# An antibody Fv at the surface of a hemocin immunity protein

The starting design was an antibody Fv set against the hemocin immunity protein from Aggregatibacter, with both variable domains touching the target.

Target sequence: MNGVLGPHEGKELALMLNHKKNVALFNNDLGIPAEFFPYIEQGIFVVLEQANEIYVSTDDFALINFIVYRKGYEVQAEKLRHLLAEGATDFIPEIEREIGRILGYNEQDIEFYLVNLEQHLKRREEL

Starting design: VH: EVQLVQSGAEVKKPGESLRISCKGSGYISYSGVIEWVRQMPGKGLEWMGDILLGKLRINYSPSFQGHVTISADKSISTAYLQWSSLKASDTAMYYCARLEFQGFQPHHYWGQGTLVTVSS VL: DIVMTQTPLSLPVTPGEPASISCKSSQSLLSDDGAIGTWTWYLQKPGQSPQLLIYWISNRASGVPDRFSGSGSGTDFTLKISRVEAEDVGVYYCQNEVKRTATFGQGTKLEIK

All structures and binding effects described here were inferred by computation, not observed in experiments. Binder residues carry H: for the heavy chain or L: for the light chain, and target residues have no prefix. Numbering runs sequentially along each chain, without an antibody numbering scheme.

Much of the Fv lay along the target helix running from I110 to R124. In CDR-H3, H:F101 rested on Y113, L117 and H120, while H:F104 sat among E96, I99, G100, Y105, I110 and Y113. From CDR-H1, H:Y30 reached between the helix and the T89–F91 loop. Near the helix's end, H:D50 formed a salt bridge with R124 and L:E97 another with R123. This design was the initial baseline, the best so far, on which each candidate was built and against which it was judged.

## The helix face and the adjoining loop

For binding to the target, H:L99P + L:N59Y was predicted to be detrimental. Proline still lay against H120, and the tyrosine exchanged a glancing contact with L5 for packing on F112. However, L:I36 lost both its own contact with F112 and its backbone hydrogen bond to N116, and H:R57 left R124, although H:E35 gained a salt bridge there. Proline may have constrained the base of CDR-H3, but the two replacements could not be separated.

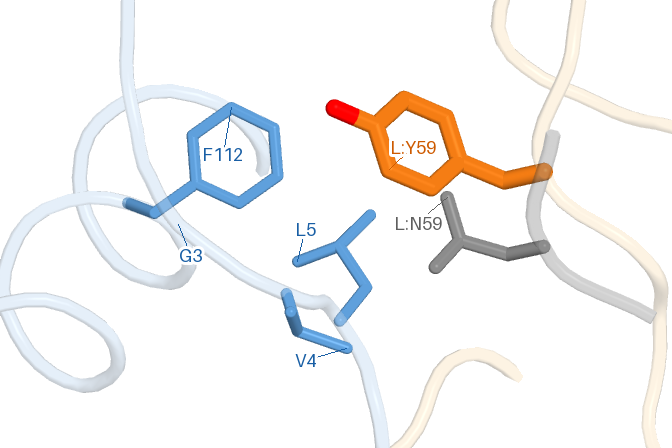
L:N59Y is shown with target residues L5 and F112, the old side chain in gray, the new one in orange and the target in blue. Throughout, dashed lines are the polar contacts of just the one model drawn; some don't hold up in repeat predictions, and the text doesn't count them.

When introduced into this binder, H:Y30D + L:D33K impaired predicted binding. H:Y30 had packed against T89, D90, F91, L117 and L121 and hydrogen-bonded to E96, whereas aspartate only grazed the loop. A short, negative side chain seemed poorly suited to a partly hydrophobic site flanked by two acids. L:K33 stayed as marginal to V115 and Q119 as the aspartate it replaced.

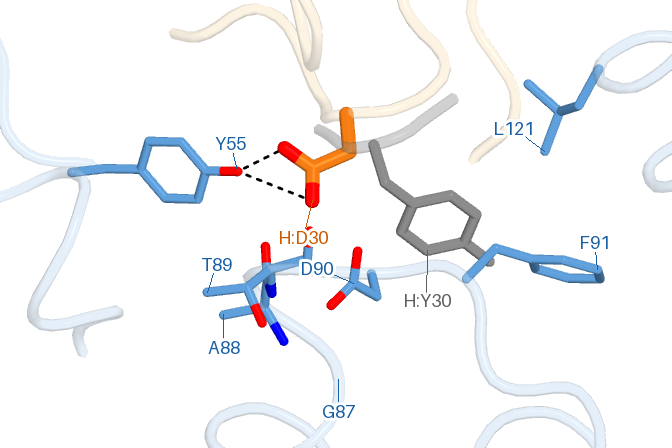
H:Y30D is shown beside the target's G87–F91 loop, Y55 and L121.

H:I58R + H:L99T was likely a wash in the model, and the baseline stood. Position H:58 made no stable contact with either side chain, and threonine met H120 as leucine had. L:I36 again lost its contacts with F112 and N116, which suggested that these were dispensable.

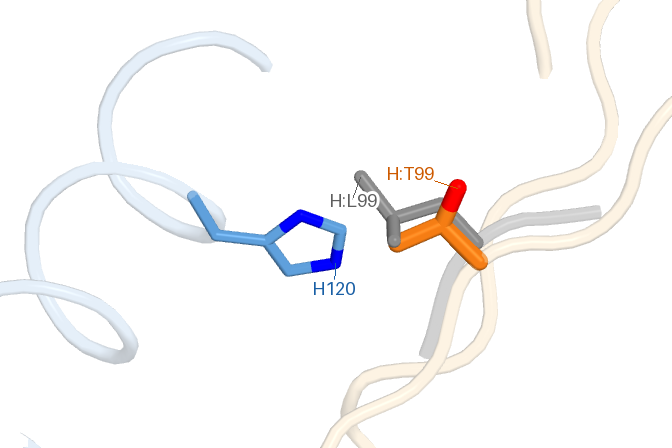
H:L99T is shown next to target residue H120.

Introduced into the binder, H:Y27R + H:Y30M gave a compromised predicted affinity. Arginine only brushed L63, where the H:Y27 ring had packed. Methionine kept T89 and D90 but lost F91, L117, L121 and the hydrogen bond to E96. Both replacements gave up aromatic packing, so either could have contributed.

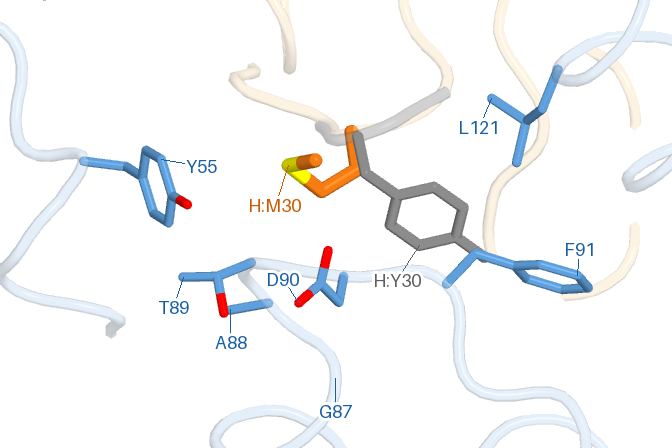
H:Y30M is shown with target residues G87–F91, Y55 and L121.

## The sites facing the heavy-chain loops

For binding to the target, H:I28E + H:F104D was computed to be strongly detrimental. The model could not place this candidate reliably, so its contacts were unknown. In the baseline, H:I28 had leaned on Y55, and H:F104 had filled a largely hydrophobic pocket while its backbone bonded to G6. Burying a carboxylate there, near E96, would plausibly be costly, although the glutamate could have shared the blame.

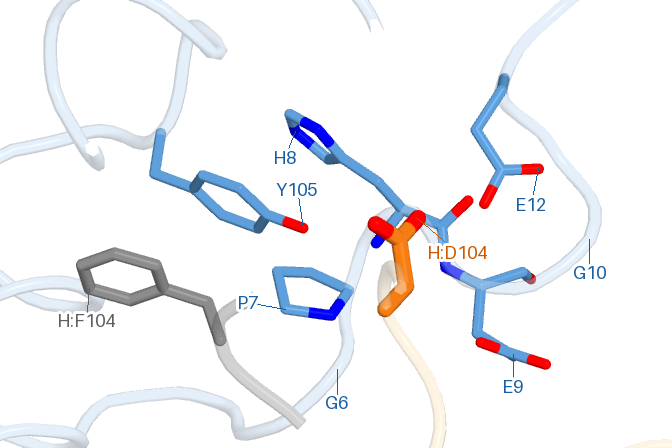
H:F104D, with the variant laid onto the baseline pose, is shown near target residues G6–G10, E12 and Y105.

When introduced, H:Y30L + H:R57T weakened modelled binding. Leucine packed along A88–F91 but reached neither L117 nor L121 and had no hydroxyl to offer E96. Threonine retained the arginine's contact with R124 but lost E125. Hydrophobicity alone apparently did not reproduce what tyrosine did at H:30.

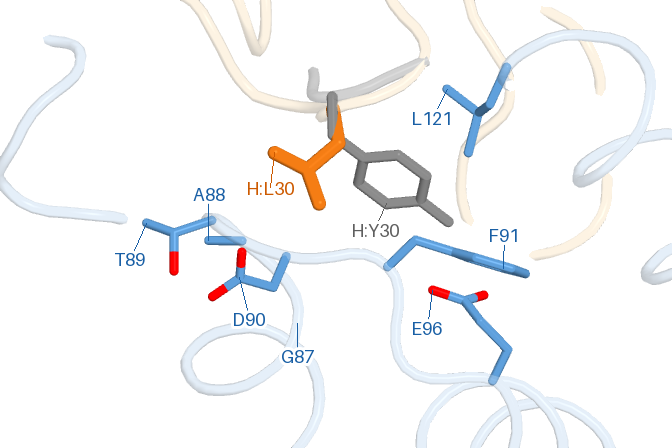
H:Y30L is shown with target residues G87–F91, E96 and L121.

H:L56M + L:G34Y was likely neutral by prediction and was not kept. Neither new side chain held a lasting contact, just as H:L56 had made none and L:G34 had only skimmed F112. H:S25 and H:G26 picked up contacts with F61, without an evident net gain.

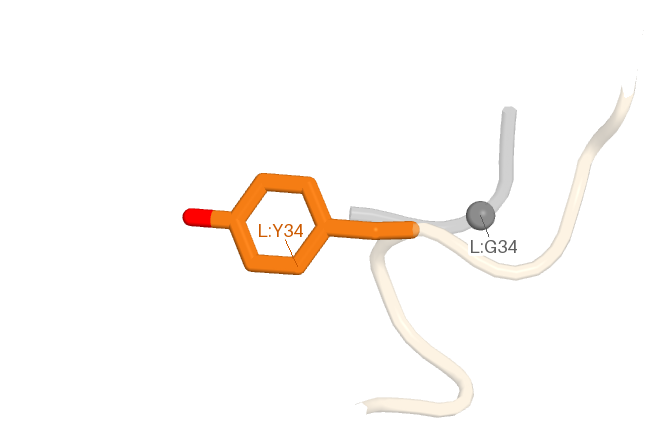
L:G34Y is shown with the old binder laid onto the new pose and no target residue close enough to be drawn.

With H:Y30M + H:D50P, the expected affinity was compromised. Methionine packed on T89–F91 and made a backbone hydrogen bond with A88, but again missed E96, L117 and L121. Proline gave up the salt bridge to R124, which H:E35 took over, and H:S31 and H:V33 both lost contact with H120. The substitute charge pair apparently did not make up for these losses.

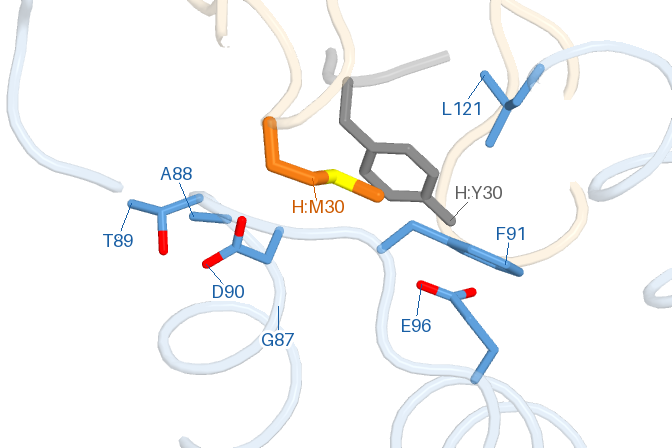
H:Y30M is shown among target residues G87–F91, E96 and L121.

## The light-chain edge and the aromatic contacts

For binding to the target, L:A35Y + L:R100T was predicted to be strongly beneficial, and this candidate became the baseline. Tyrosine laid a larger surface against N116 and Q119, the same residues alanine had touched. L:R100 had hovered near R123, R124 and E125, while threonine only grazed R123, so the exchange may have relieved repulsion between positive charges. H:V2 also gained packing on F61, and L:W56 on G6. Neither replacement was tested alone, so the credit belonged to the pair.

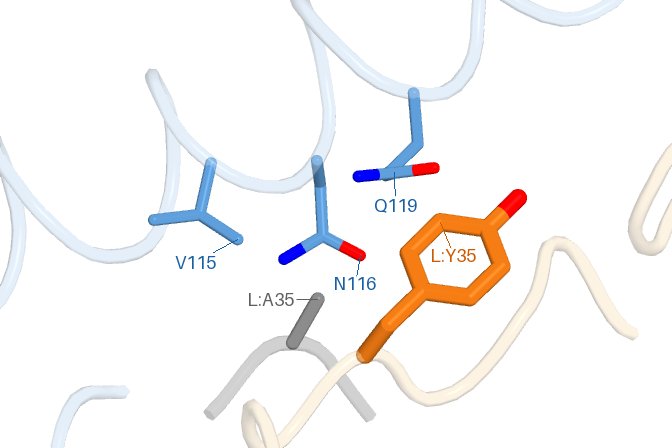
L:A35Y is shown against target residues V115, N116 and Q119.

When introduced into the new baseline, H:F104W + L:G34R impaired computed binding. Tryptophan hydrogen-bonded to E96 and reached L103, but lost the phenylalanine's packing on E96 and I99. Arginine packed on V115, where glycine had merely approached F112, and H:K55 gained a salt bridge with D90. These added contacts did not explain the decline. The indole may have fitted the pocket less well, or the loss of glycine may have strained CDR-L1, though tyrosine had been tolerated there.

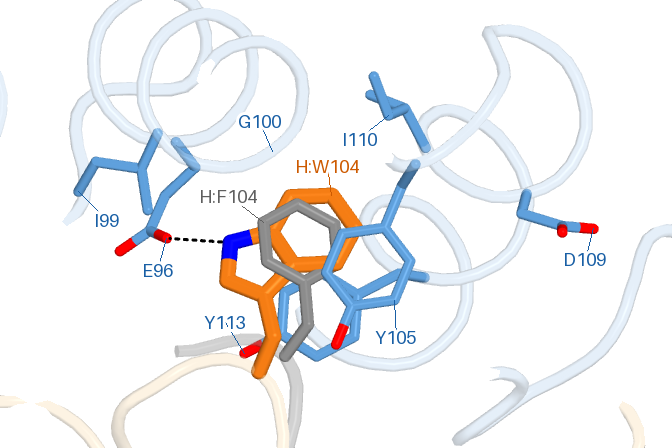
H:F104W is shown among target residues E96, I99, G100, Y105, I110 and Y113.

H:I58T + H:F101Y was likely an improvement according to the model, and both replacements were carried into the baseline. Tyrosine preserved the ring's packing on Y113, L117 and H120, while threonine came just within reach of R124, where isoleucine had made no steady contact. H:Q102 gained packing on L84, and L:I36 left F112. Both replacements added a hydroxyl, which might suit partly exposed positions, but no new hydrogen bond accounted for the gain.

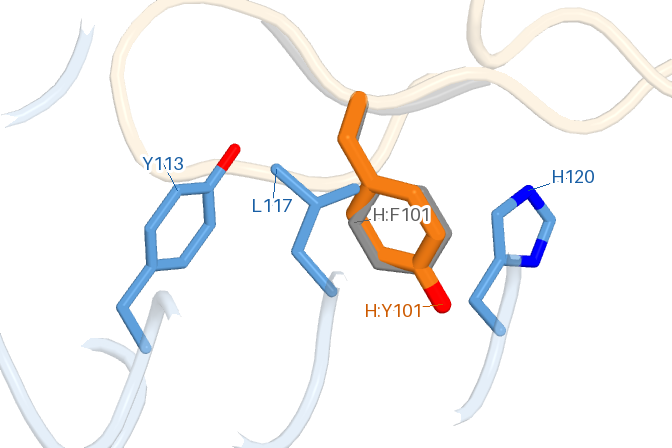
H:F101Y is shown against target residues Y113, L117 and H120.

## The flanks of the helix

Introduced into the binder, H:S31F + H:D50Q gave a severely compromised predicted affinity. Phenylalanine packed on F91, L117 and L121, but the backbone hydrogen bond from H:31 to H120 disappeared. H:Y30 lost L117 and H:V33 lost H120, as though the new ring had crowded its neighbors. Meanwhile, H:D50 had been pairing with both R123 and R124, and neutral glutamine scarcely reached R124. Crowding and the lost charge were both plausible causes.

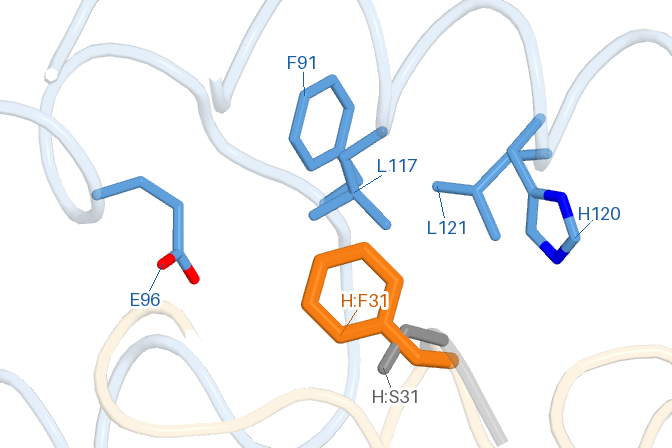
H:S31F is shown among target residues F91, E96, L117, H120 and L121.

For binding to the target, L:D33Y + L:Y35N was predicted to be neutral, leaving the baseline in place. Asparagine surrendered the packing of L:Y35 on V115, N116 and Q119 and only brushed F112. At L:33, an aspartate that had barely reached N2 became a tyrosine resting on F112 and V115. One ring may have compensated for the other, or L:Y35 may have contributed little to the earlier gain.

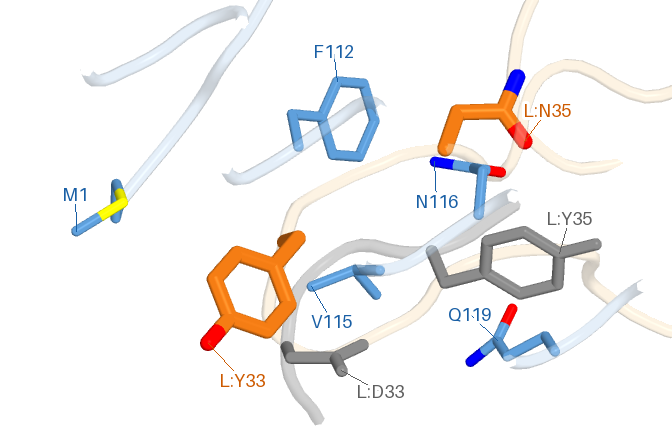
L:D33Y + L:Y35N is shown with target residues M1, F112, V115, N116 and Q119.

When introduced into this binder, H:Y30K + H:Q102I greatly impaired modelled binding, and the pose shifted. Lysine kept the packing on T89–F91, formed a salt bridge with E96 and hydrogen-bonded to the G87 backbone, yet it lost L117 and L121. Isoleucine gave up the glutamine's contact with L84 and only grazed Y113. L:Y35 also left N116, and L:Y55 left E9. Like the other replacements of H:Y30, lysine failed to span loop and helix, which may have mattered more than matching the acid's charge.

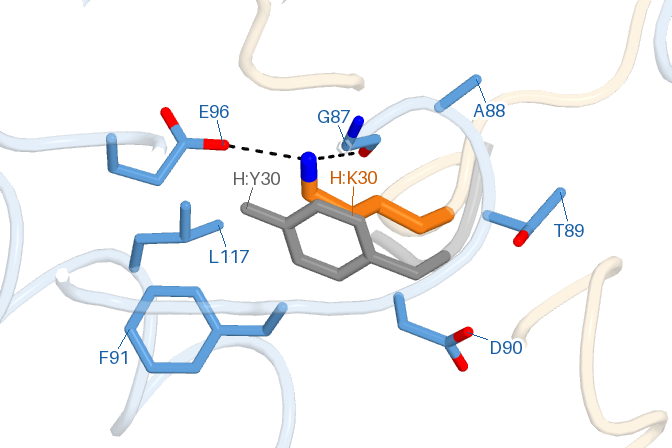
H:Y30K is shown with target residues G87–F91, E96 and L117.

H:S29N + H:R57L was likely a wash in predicted binding and was not adopted. Asparagine firmed up the serine's faint contact with A88, and leucine packed on R124 as well as the E125 that arginine had touched. H:Q102 gained a hydrogen bond to N65, while H:Y30 lost L117. A positive charge at H:57 thus seemed unnecessary.

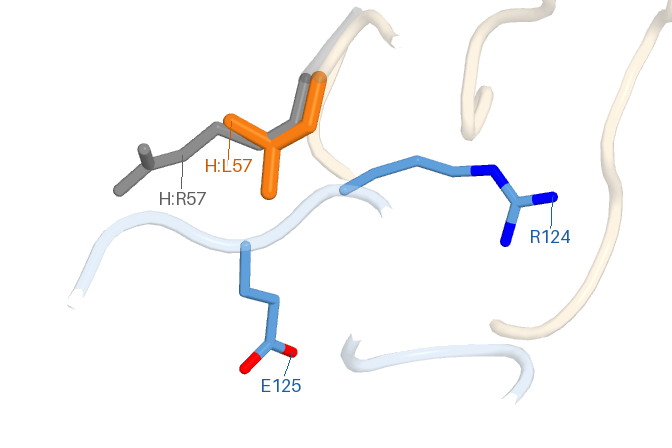
H:R57L is shown beside target residues R124 and E125.

## What the target wants from a binder

The best design carried H:I58T + H:F101Y + L:A35Y + L:R100T. Its predicted binding was far better than that of the starting design, and its interface was modelled with confidence.

Final design: VH: EVQLVQSGAEVKKPGESLRISCKGSGYISYSGVIEWVRQMPGKGLEWMGDILLGKLRTNYSPSFQGHVTISADKSISTAYLQWSSLKASDTAMYYCARLEYQGFQPHHYWGQGTLVTVSS VL: DIVMTQTPLSLPVTPGEPASISCKSSQSLLSDDGYIGTWTWYLQKPGQSPQLLIYWISNRASGVPDRFSGSGSGTDFTLKISRVEAEDVGVYYCQNEVKTTATFGQGTKLEIK

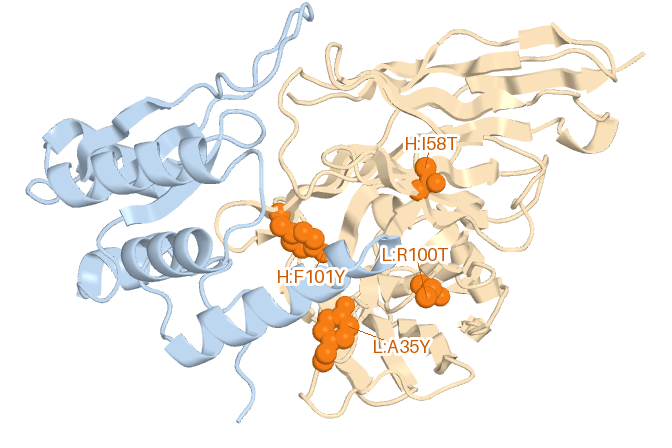
The whole final complex is shown with the target in pale blue, the binder in pale orange and the side chains that differ from the start as orange spheres.

Because replacements always came in pairs, the preferences of single positions remained inferences. The predictions favored three aromatic anchors: tyrosine at H:30, joining the T89–F91 loop to the helix and bonding to E96; phenylalanine at H:104, in the pocket lined by I99, Y105, I110 and Y113; and a ring at H:101, over Y113, L117 and H120, where the best design had tyrosine. They also favored a small residue at H:31 beside H120, and acids facing R123 and R124, as H:D50 and the unaltered L:E97 did. On the light chain, they favored a CDR-L1 tyrosine near V115, at either L:35 or L:33, together with a small neutral residue at L:100.

Positions H:29, H:56, H:57 and H:58 appeared more permissive. The predictions argued against replacing H:Y30, putting a charge or a larger ring at H:104, adding bulk at H:31 or neutralizing H:D50, even when the candidate gained new contacts in return.